# A nanobody against the protein component of ribonuclease P

Let's begin with an arginine. It sits on a helix of our target, the ribonuclease P protein component from a Flavobacteriales bacterium, and offers a binder a positive charge, hydrogen-bond donors and a long flank to lean against. Every structure and outcome you will meet here comes from computation, and none has been checked by experiment.

Here is the target: MSKHTFGKSHRLKSKKQIEWLFVEGNSFIEFPLRVVWLCTEATESSVQIAFSISKKSLPKAVHRNHVKRLLRDSYRRQNQALKSMVHEKGKQLQMMFIFLDKQLWKYHDLDNKISVTLKRLQEEL

And here is the starting nanobody: QVQLQESGGGLVQAGGSLRLSCAVSGITSNLYFTYWYRQAPGKQRELVAIITRKGSADYADSAKGRFTISRDNTKNTVYLQMDNLKPEDTAVYYCNAFDLDNDYWGQGTQVTVSS

In silico complex, binder last:
Amino acid sequence: MSKHTFGKSHRLKSKKQIEWLFVEGNSFIEFPLRVVWLCTEATESSVQIAFSISKKSLPKAVHRNHVKRLLRDSYRRQNQALKSMVHEKGKQLQMMFIFLDKQLWKYHDLDNKISVTLKRLQEEL
Amino acid sequence: QVQLQESGGGLVQAGGSLRLSCAVSGITSNLYFTYWYRQAPGKQRELVAIITRKGSADYADSAKGRFTISRDNTKNTVYLQMDNLKPEDTAVYYCNAFDLDNDYWGQGTQVTVSS
Repeated sequence: MSKHTFGKSHRLKSKKQIEWLFVEGNSFIEFPLRVVWLCTEATESSVQIAFSISKKSLPKAVHRNHVKRLLRDSYRRQNQALKSMVHEKGKQLQMMFIFLDKQLWKYHDLDNKISVTLKRLQEEL
Repeated sequence: QVQLQESGGGLVQAGGSLRLSCAVSGITSNLYFTYWYRQAPGKQRELVAIITRKGSADYADSAKGRFTISRDNTKNTVYLQMDNLKPEDTAVYYCNAFDLDNDYWGQGTQVTVSS
């Protein structure tokens, strides 16, 4: 059975976790995404992610929710290799994907960007 | 306050066609995007197609070239025309929309494509 699920245990929720991520983490840009990530040693491996779209980028809430849904759907479908690598290396990975553009993207194009981003993250681990 | 009801599913042979309908009722003024998803047994629900209130369409790769999403605003109905169907298209198809506070899903309609 394929593990293309996105549950609450996979979300960065804590304000303190997010602040720690920005203080200690690394970042790169794969436009339209800014990726902030932190990988640490852990006794129990995990992968947590948050998606962020600012009001400055997309002023309408419906547009922000739409983009967040597309990013989440695409990530969920493609995250297995990254999750396996993190597990095999005994690490904990925390990520935030920040959408930077001021216009909506078609799903195919966002899907391709998620693919490239996840491959790049695997190279950085 | 918003209800979505899918119809048009059924059994069809490979190469055949089906047209799914999503009837939308209730207060629709804040529904800017309508989605078709599908879920095959043992798999995650996956996005198939998207249509905006103004009729602009967007597709997942699995649907491009074979499926067409459209809408009729006089009937408050969104359609998914599925052509050249394949066994891997077998799934429950769901209509979905959201407003600022709520995520609305239909009950789903079964599509079964026999080889």

Numbering sequentially along each chain, our arginine is target R69. The binder surrounds it with Y35 from CDR1 and N96, F98 and D103 from CDR3. Nearby, binder F33 lies against target V62, H63 and H66, while the framework reaches target D73, R76 and Y107. This design is our first running best.

## L100->V

The L100->V mutant should bind the target about as well as the running best does. Leucine at this CDR3 position rests against target A61, and the shorter valine does too, so the extra carbon seems to add little. We keep leucine.

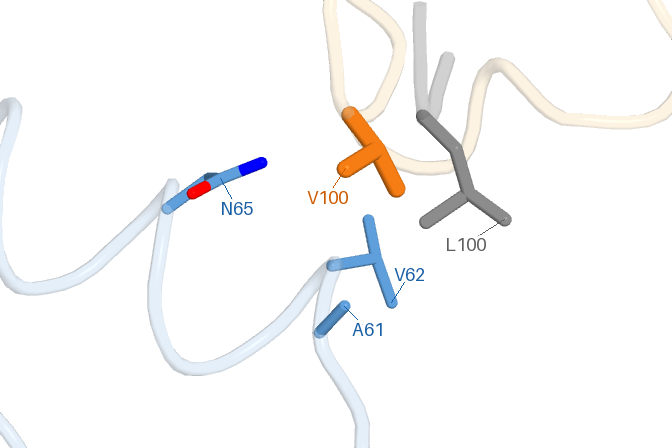
L100->V beside target A61, V62 and N65, with the old side chain in gray, the new one in orange and target residues in blue. Dashes in these pictures mark polar contacts in a single prediction; the text goes by what most predictions agree on, which may be fewer bonds.

## F33->T/F98->H

Set against the running best, F33->T/F98->H is predicted to be far worse. In CDR1, F33 covers target V62, H63, H66 and L104; in CDR3, F98 covers target V62, N65, H66 and R69. The candidate cannot be placed reliably, so we have no new contacts to inspect. Losing so much nonpolar surface is a plausible cause, though we cannot divide the blame. Both mutations are dropped.

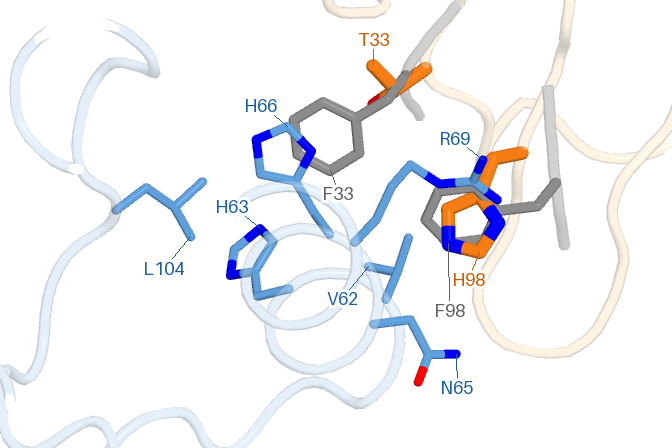
F33->T/F98->H laid onto the earlier design's pose, near target V62, H63, H66 and R69.

## L31->D

With L31->D, the binder is predicted to hold the target more firmly. The CDR1 leucine has no consistent partner, whereas aspartate forms a salt bridge with target K60, in a loop. The gain probably comes from turning an idle, greasy side chain into one that complements a nearby charge. This candidate becomes the running best.

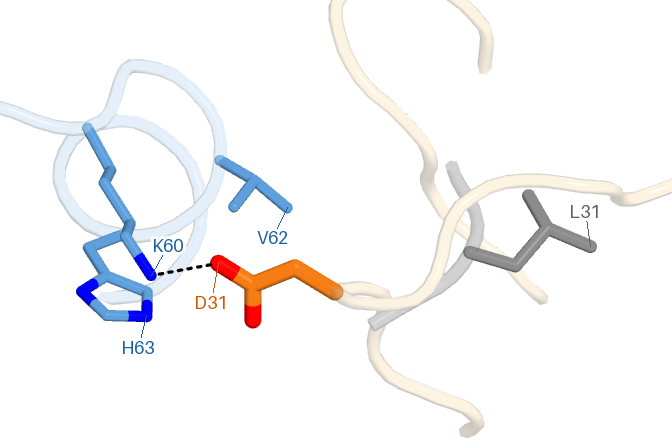
L31->D near target K60, V62 and H63, with the old binder laid onto the new pose.

## F33->Y/F98->L

The F33->Y/F98->L mutant should bind more avidly than the running best. Tyrosine keeps a ring against target V62, H63 and H66, lets go of target L104, and adds a hydrogen bond to that same H63. Leucine stays on target N65 and R69 but leaves V62.

Elsewhere, binder Y37 gains a hydrogen bond to target R69 and packing against target D73, while binder I50 loses target L70. A hydroxyl beside a histidine makes chemical sense, but either mutation could be responsible. We carry both forward.

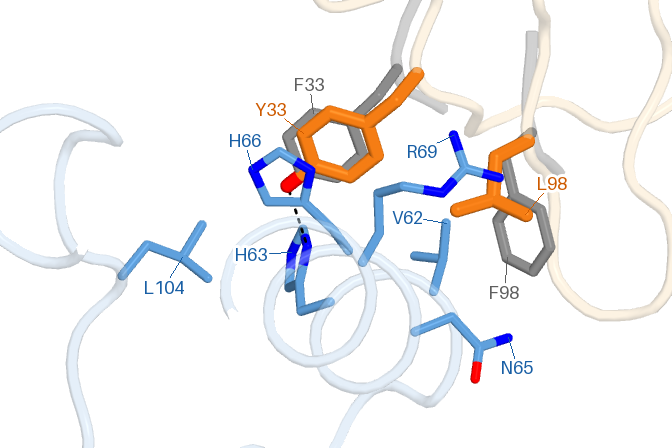
F33->Y/F98->L among target V62, H63, N65, H66, R69 and L104.

## L100->S

For L100->S against the running best, the prediction is an improvement. Here leucine touches target A61 and makes a backbone hydrogen bond to target N65. Serine keeps the bond and gives up the packing, so the contacts alone don't explain the gain. Perhaps a small polar group is more comfortable in this part of CDR3. Serine joins the running best.

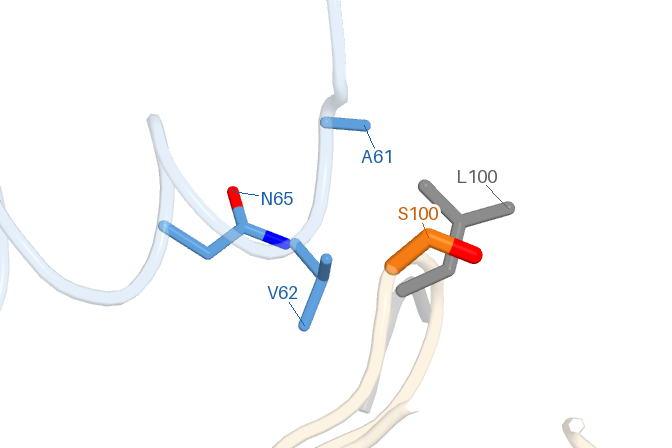
L100->S beside target A61, V62 and N65.

## Y35->I

With Y35->I, the binder is expected to hold the target far less firmly. This CDR1 tyrosine hydrogen-bonds to target H66 and lies against both that histidine and target R69. Isoleucine only grazes the arginine. A short, branched side chain apparently cannot stand in for the ring and its hydroxyl, so tyrosine stays.

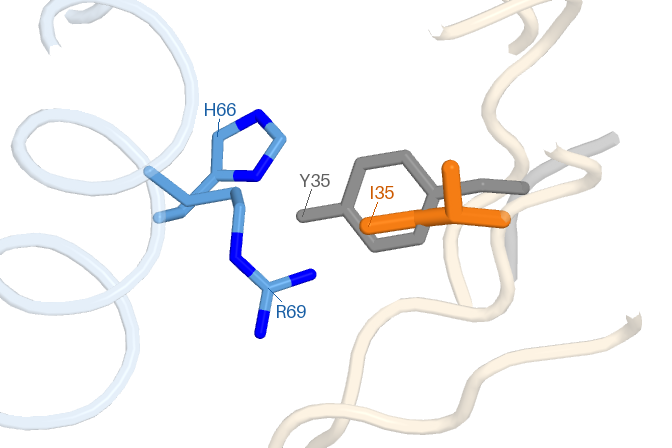
Y35->I with target H66 and R69.

## D99->W

The D99->W mutant should bind less avidly than the running best. Aspartate's backbone hydrogen bond to target N65 gives way to a glancing contact between tryptophan and target V62. Neighbors shift too: binder L98 trades target R69 for H66, binder D101 picks up target N65, and binder D31 loses its packing against target V62. The bulky ring may be rearranging CDR3. We keep aspartate.

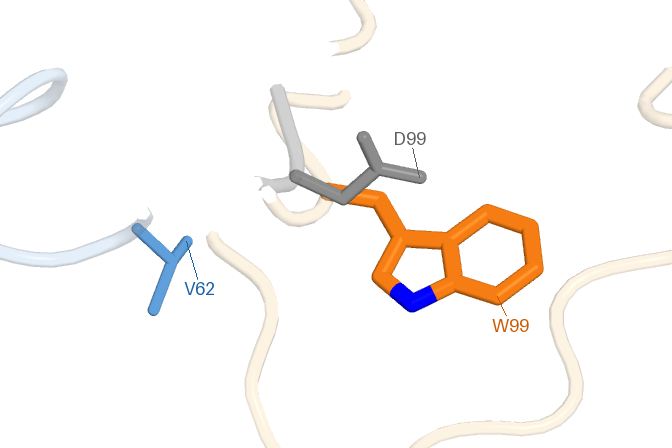
D99->W next to target V62.

## Y32->F

Compared with the running best, Y32->F is computed to be roughly equivalent. Either ring at this CDR1 position merely brushes target V62, which suggests that the hydroxyl has little to do at the interface. The running best is unchanged.

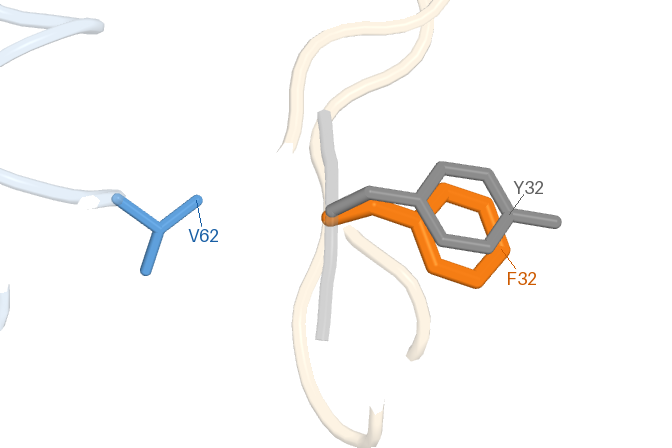
Y32->F next to target V62.

## Y33->T/A57->L

With Y33->T/A57->L, the binder's predicted hold is much weaker. Where tyrosine covers target V62, H63 and H66 and bonds to H63, threonine scarcely reaches H66. In CDR2, position 57 keeps its backbone hydrogen bond to target K106, but binder K54 now sits near the like charge of target K60. The missing ring is the likelier culprit, although the mutations are not separated. We take neither.

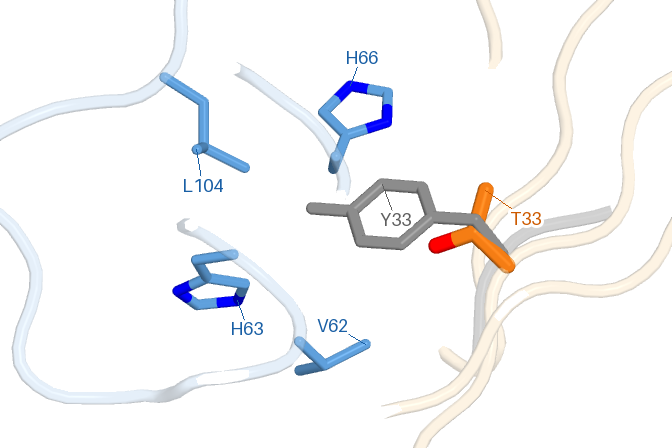
Y33->T with target V62, H63, H66 and L104.

## Y33->S/D103->Q

The Y33->S/D103->Q mutant should bind far less avidly than the running best. Serine removes the ring that meets target V62, H63 and H66, and glutamine removes the CDR3 charge that pairs with target R69. No trustworthy arrangement of the complex emerges. Either loss could matter, and both mutations are left behind.

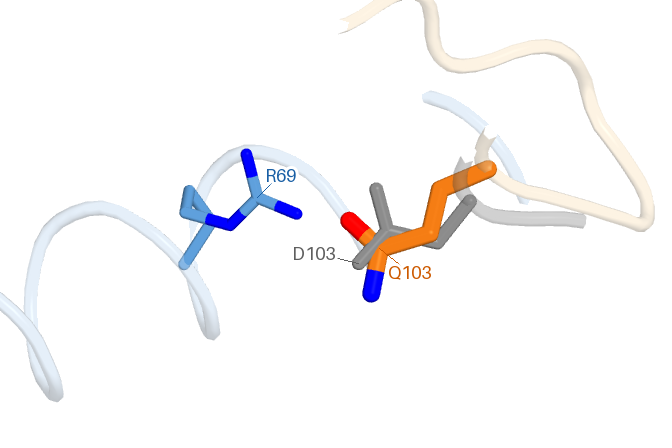
D103->Q near target R69, with the candidate laid onto the earlier design's pose.

## S100->T

S100->T versus the running best is predicted to be about even. Threonine preserves the backbone hydrogen bond to target N65 and adds contact with target A61. It is still small and polar, and the added packing brings no evident benefit. Serine stays.

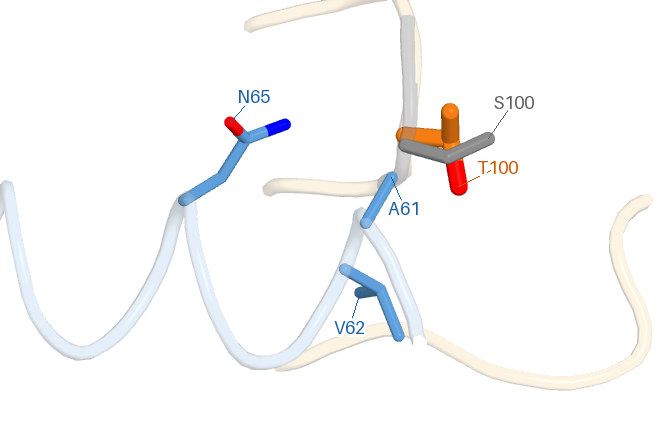
S100->T beside target A61, V62 and N65.

## Y35->Q/D58->Y

With Y35->Q/D58->Y, the binder should hold the target much less firmly. Binder Y35 normally engages target H66 and R69, while D58, in CDR2, leans on target K106 and hydrogen-bonds to the backbone of target Y107. The candidate has no dependable modelled position. Glutamine can make hydrogen bonds but lacks a ring, and the new tyrosine may crowd its neighbors; we cannot tell which matters more. Neither is kept.

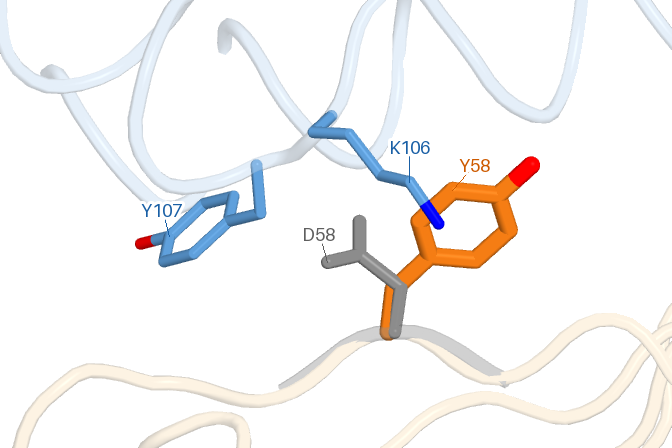
D58->Y near target K106 and Y107, with the candidate laid onto the earlier design's pose.

## Y33->S/S100->A

The Y33->S/S100->A mutant should bind less avidly than the running best. Serine at 33 retains none of tyrosine's contacts with target V62, H63 and H66. Alanine at 100 keeps the backbone bond to target N65 and touches target A61. That points toward the lost ring, though removing the hydroxyl at 100 may contribute. We pass on both.

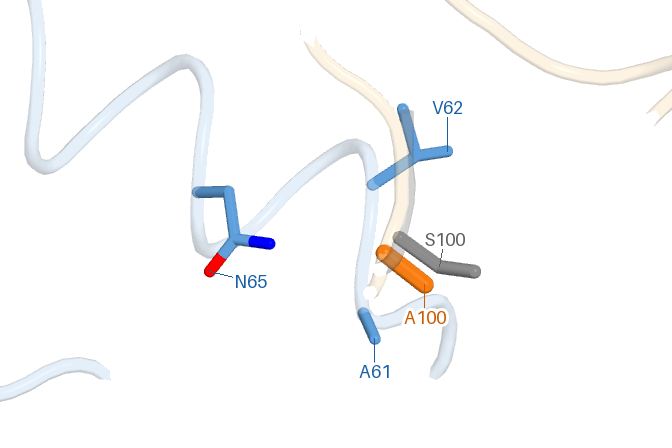
S100->A beside target A61, V62 and N65.

## D103->L

Next to the running best, D103->L comes out far worse in the prediction. Leucine resembles aspartate in shape but cannot form its salt bridge with target R69, and the candidate finds no convincing placement. Because this mutation comes alone, we have good reason to suspect that the charge pair anchors CDR3. Aspartate remains.

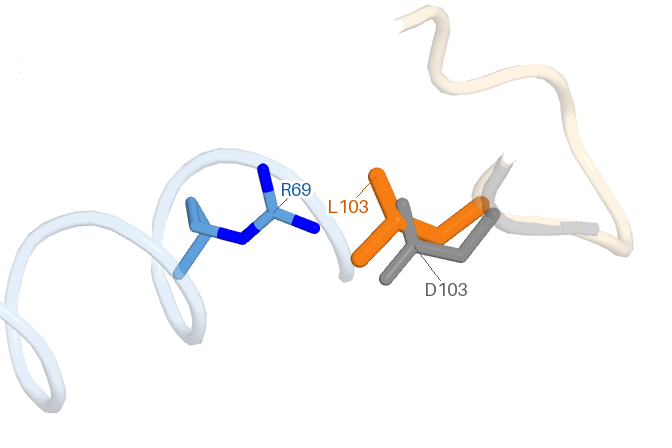
D103->L laid onto the earlier design's pose, near target R69.

## L98->Y

With L98->Y, the binder is predicted to hold the target less firmly. Like leucine, tyrosine lies against target N65 and R69, and it even adds a hydrogen bond to N65. Binder R45 and W105 also reach target H4. But binder Y37 loses its bond to target R69, and binder D99 its backbone bond to target N65. The new contacts seem not to repay those they displace, so we keep leucine.

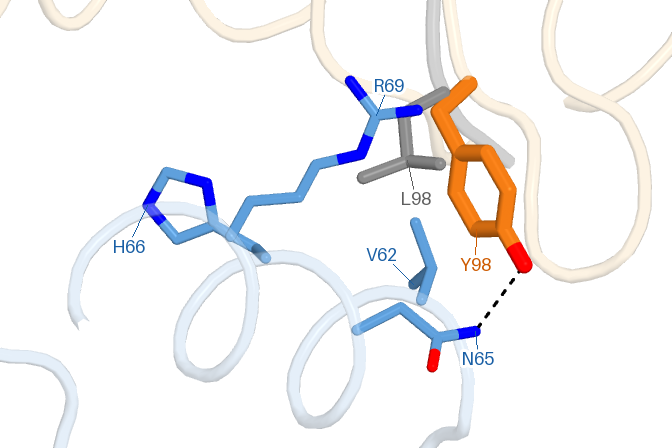
L98->Y among target V62, N65, H66 and R69.

## D31->L/Y32->R

The D31->L/Y32->R mutant should bind less avidly than the running best. Binder D31 by now rests against target V62, and leucine finds no lasting contact. Arginine meets that valine more fully than tyrosine does, but brings a positive charge near target K60. Farther off, packing shifts, and binder Y37 and D99 lose their bonds to target R69 and N65, respectively. Making CDR1 more positive beside a lysine is a plausible cost. Neither mutation goes forward.

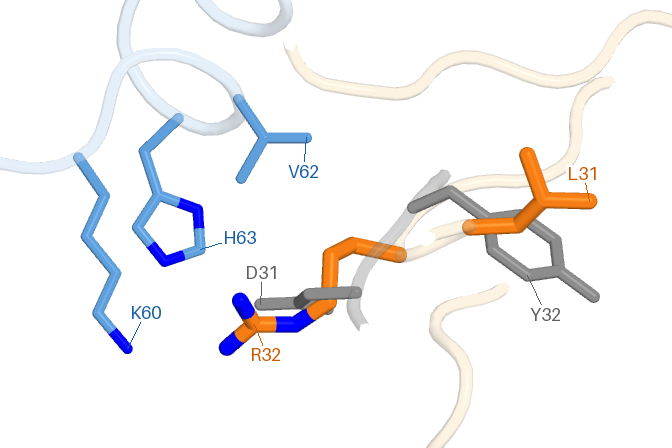
D31->L/Y32->R near target K60, V62 and H63.

## S100->D

Weighed against the running best, S100->D is expected to perform about the same. Aspartate keeps the backbone bond to target N65, touches target A61 and hydrogen-bonds to the backbone of target V62. The cost of taking water away from a charge may offset those additions. We stay with serine.

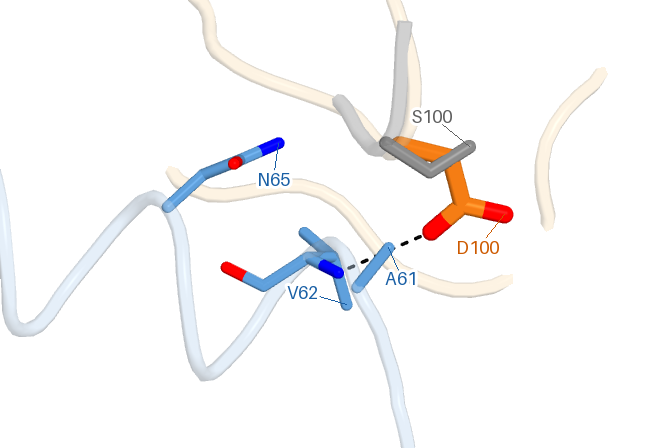
S100->D beside target A61, V62 and N65.

## Y35->F

With Y35->F, the binder's modelled hold is weaker. Phenylalanine still lies against target H66 and R69, but the hydrogen bond to H66 is gone, and binder Y33 also loses its bond to target H63. The penalty is smaller than with isoleucine, suggesting that ring and hydroxyl each contribute. Tyrosine stays.

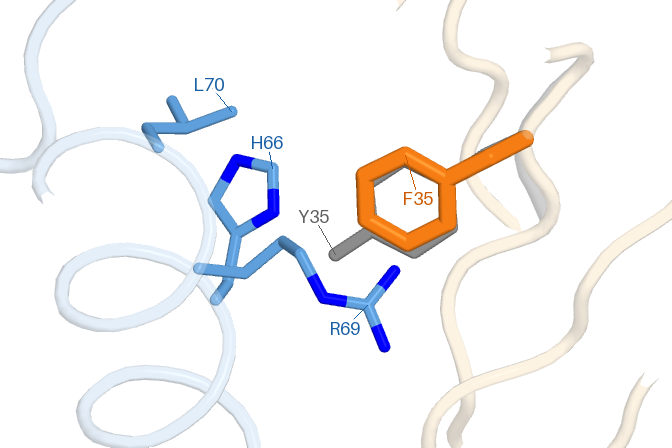
Y35->F with target H66, R69 and L70.

## D31->Y/Y35->Q

The D31->Y/Y35->Q mutant should bind far less avidly than the running best. It replaces both the aspartate beside target V62 and the tyrosine on target H66 and R69, and its placement is too uncertain to reveal new contacts. The result fits the other replacements of binder Y35, though position 31 may share the blame. We adopt neither.

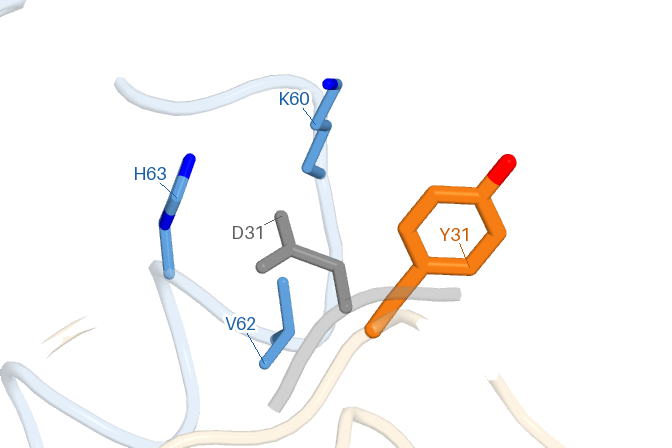
D31->Y near target K60, V62 and H63, with the candidate laid onto the earlier design's pose.

## L31->D/F33->Y/F98->L/L100->S

Together, these mutations give our best design overall. It is predicted to bind far better than the start, with a confidently modelled interface.

Here is its sequence: QVQLQESGGGLVQAGGSLRLSCAVSGITSNDYYTYWYRQAPGKQRELVAIITRKGSADYADSAKGRFTISRDNTKNTVYLQMDNLKPEDTAVYYCNALDSDNDYWGQGTQVTVSS

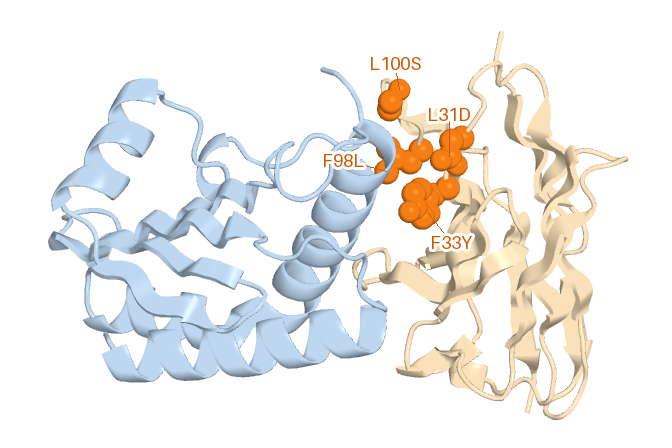
The whole final complex, with the target in pale blue, the binder in pale orange and the side chains that differ from the start as orange spheres.

So what does this target want from a binder? Come back to its arginine, R69. The predictions favor an aspartate at binder 103 to pair with it, and a tyrosine at binder 35 to lie against it while bonding to target H66. They also favor tyrosine at binder 33, over target V62, H63 and H66, in combination with leucine at binder 98. Around these, binder Y37 and N96 bond to the arginine, and CDR2 meets target K106 and Y107.

At the edges, the predictions prefer an acid at binder 31, near target K60, and a small polar residue at binder 100, where serine, threonine and aspartate do about equally well. They argue against tyrosine at binder 98, tryptophan at 99 and, more tentatively, positive charge near target K60. Above all, they advise against stripping the rings from binder 33 and 35, or leaving target R69 without its negative partner.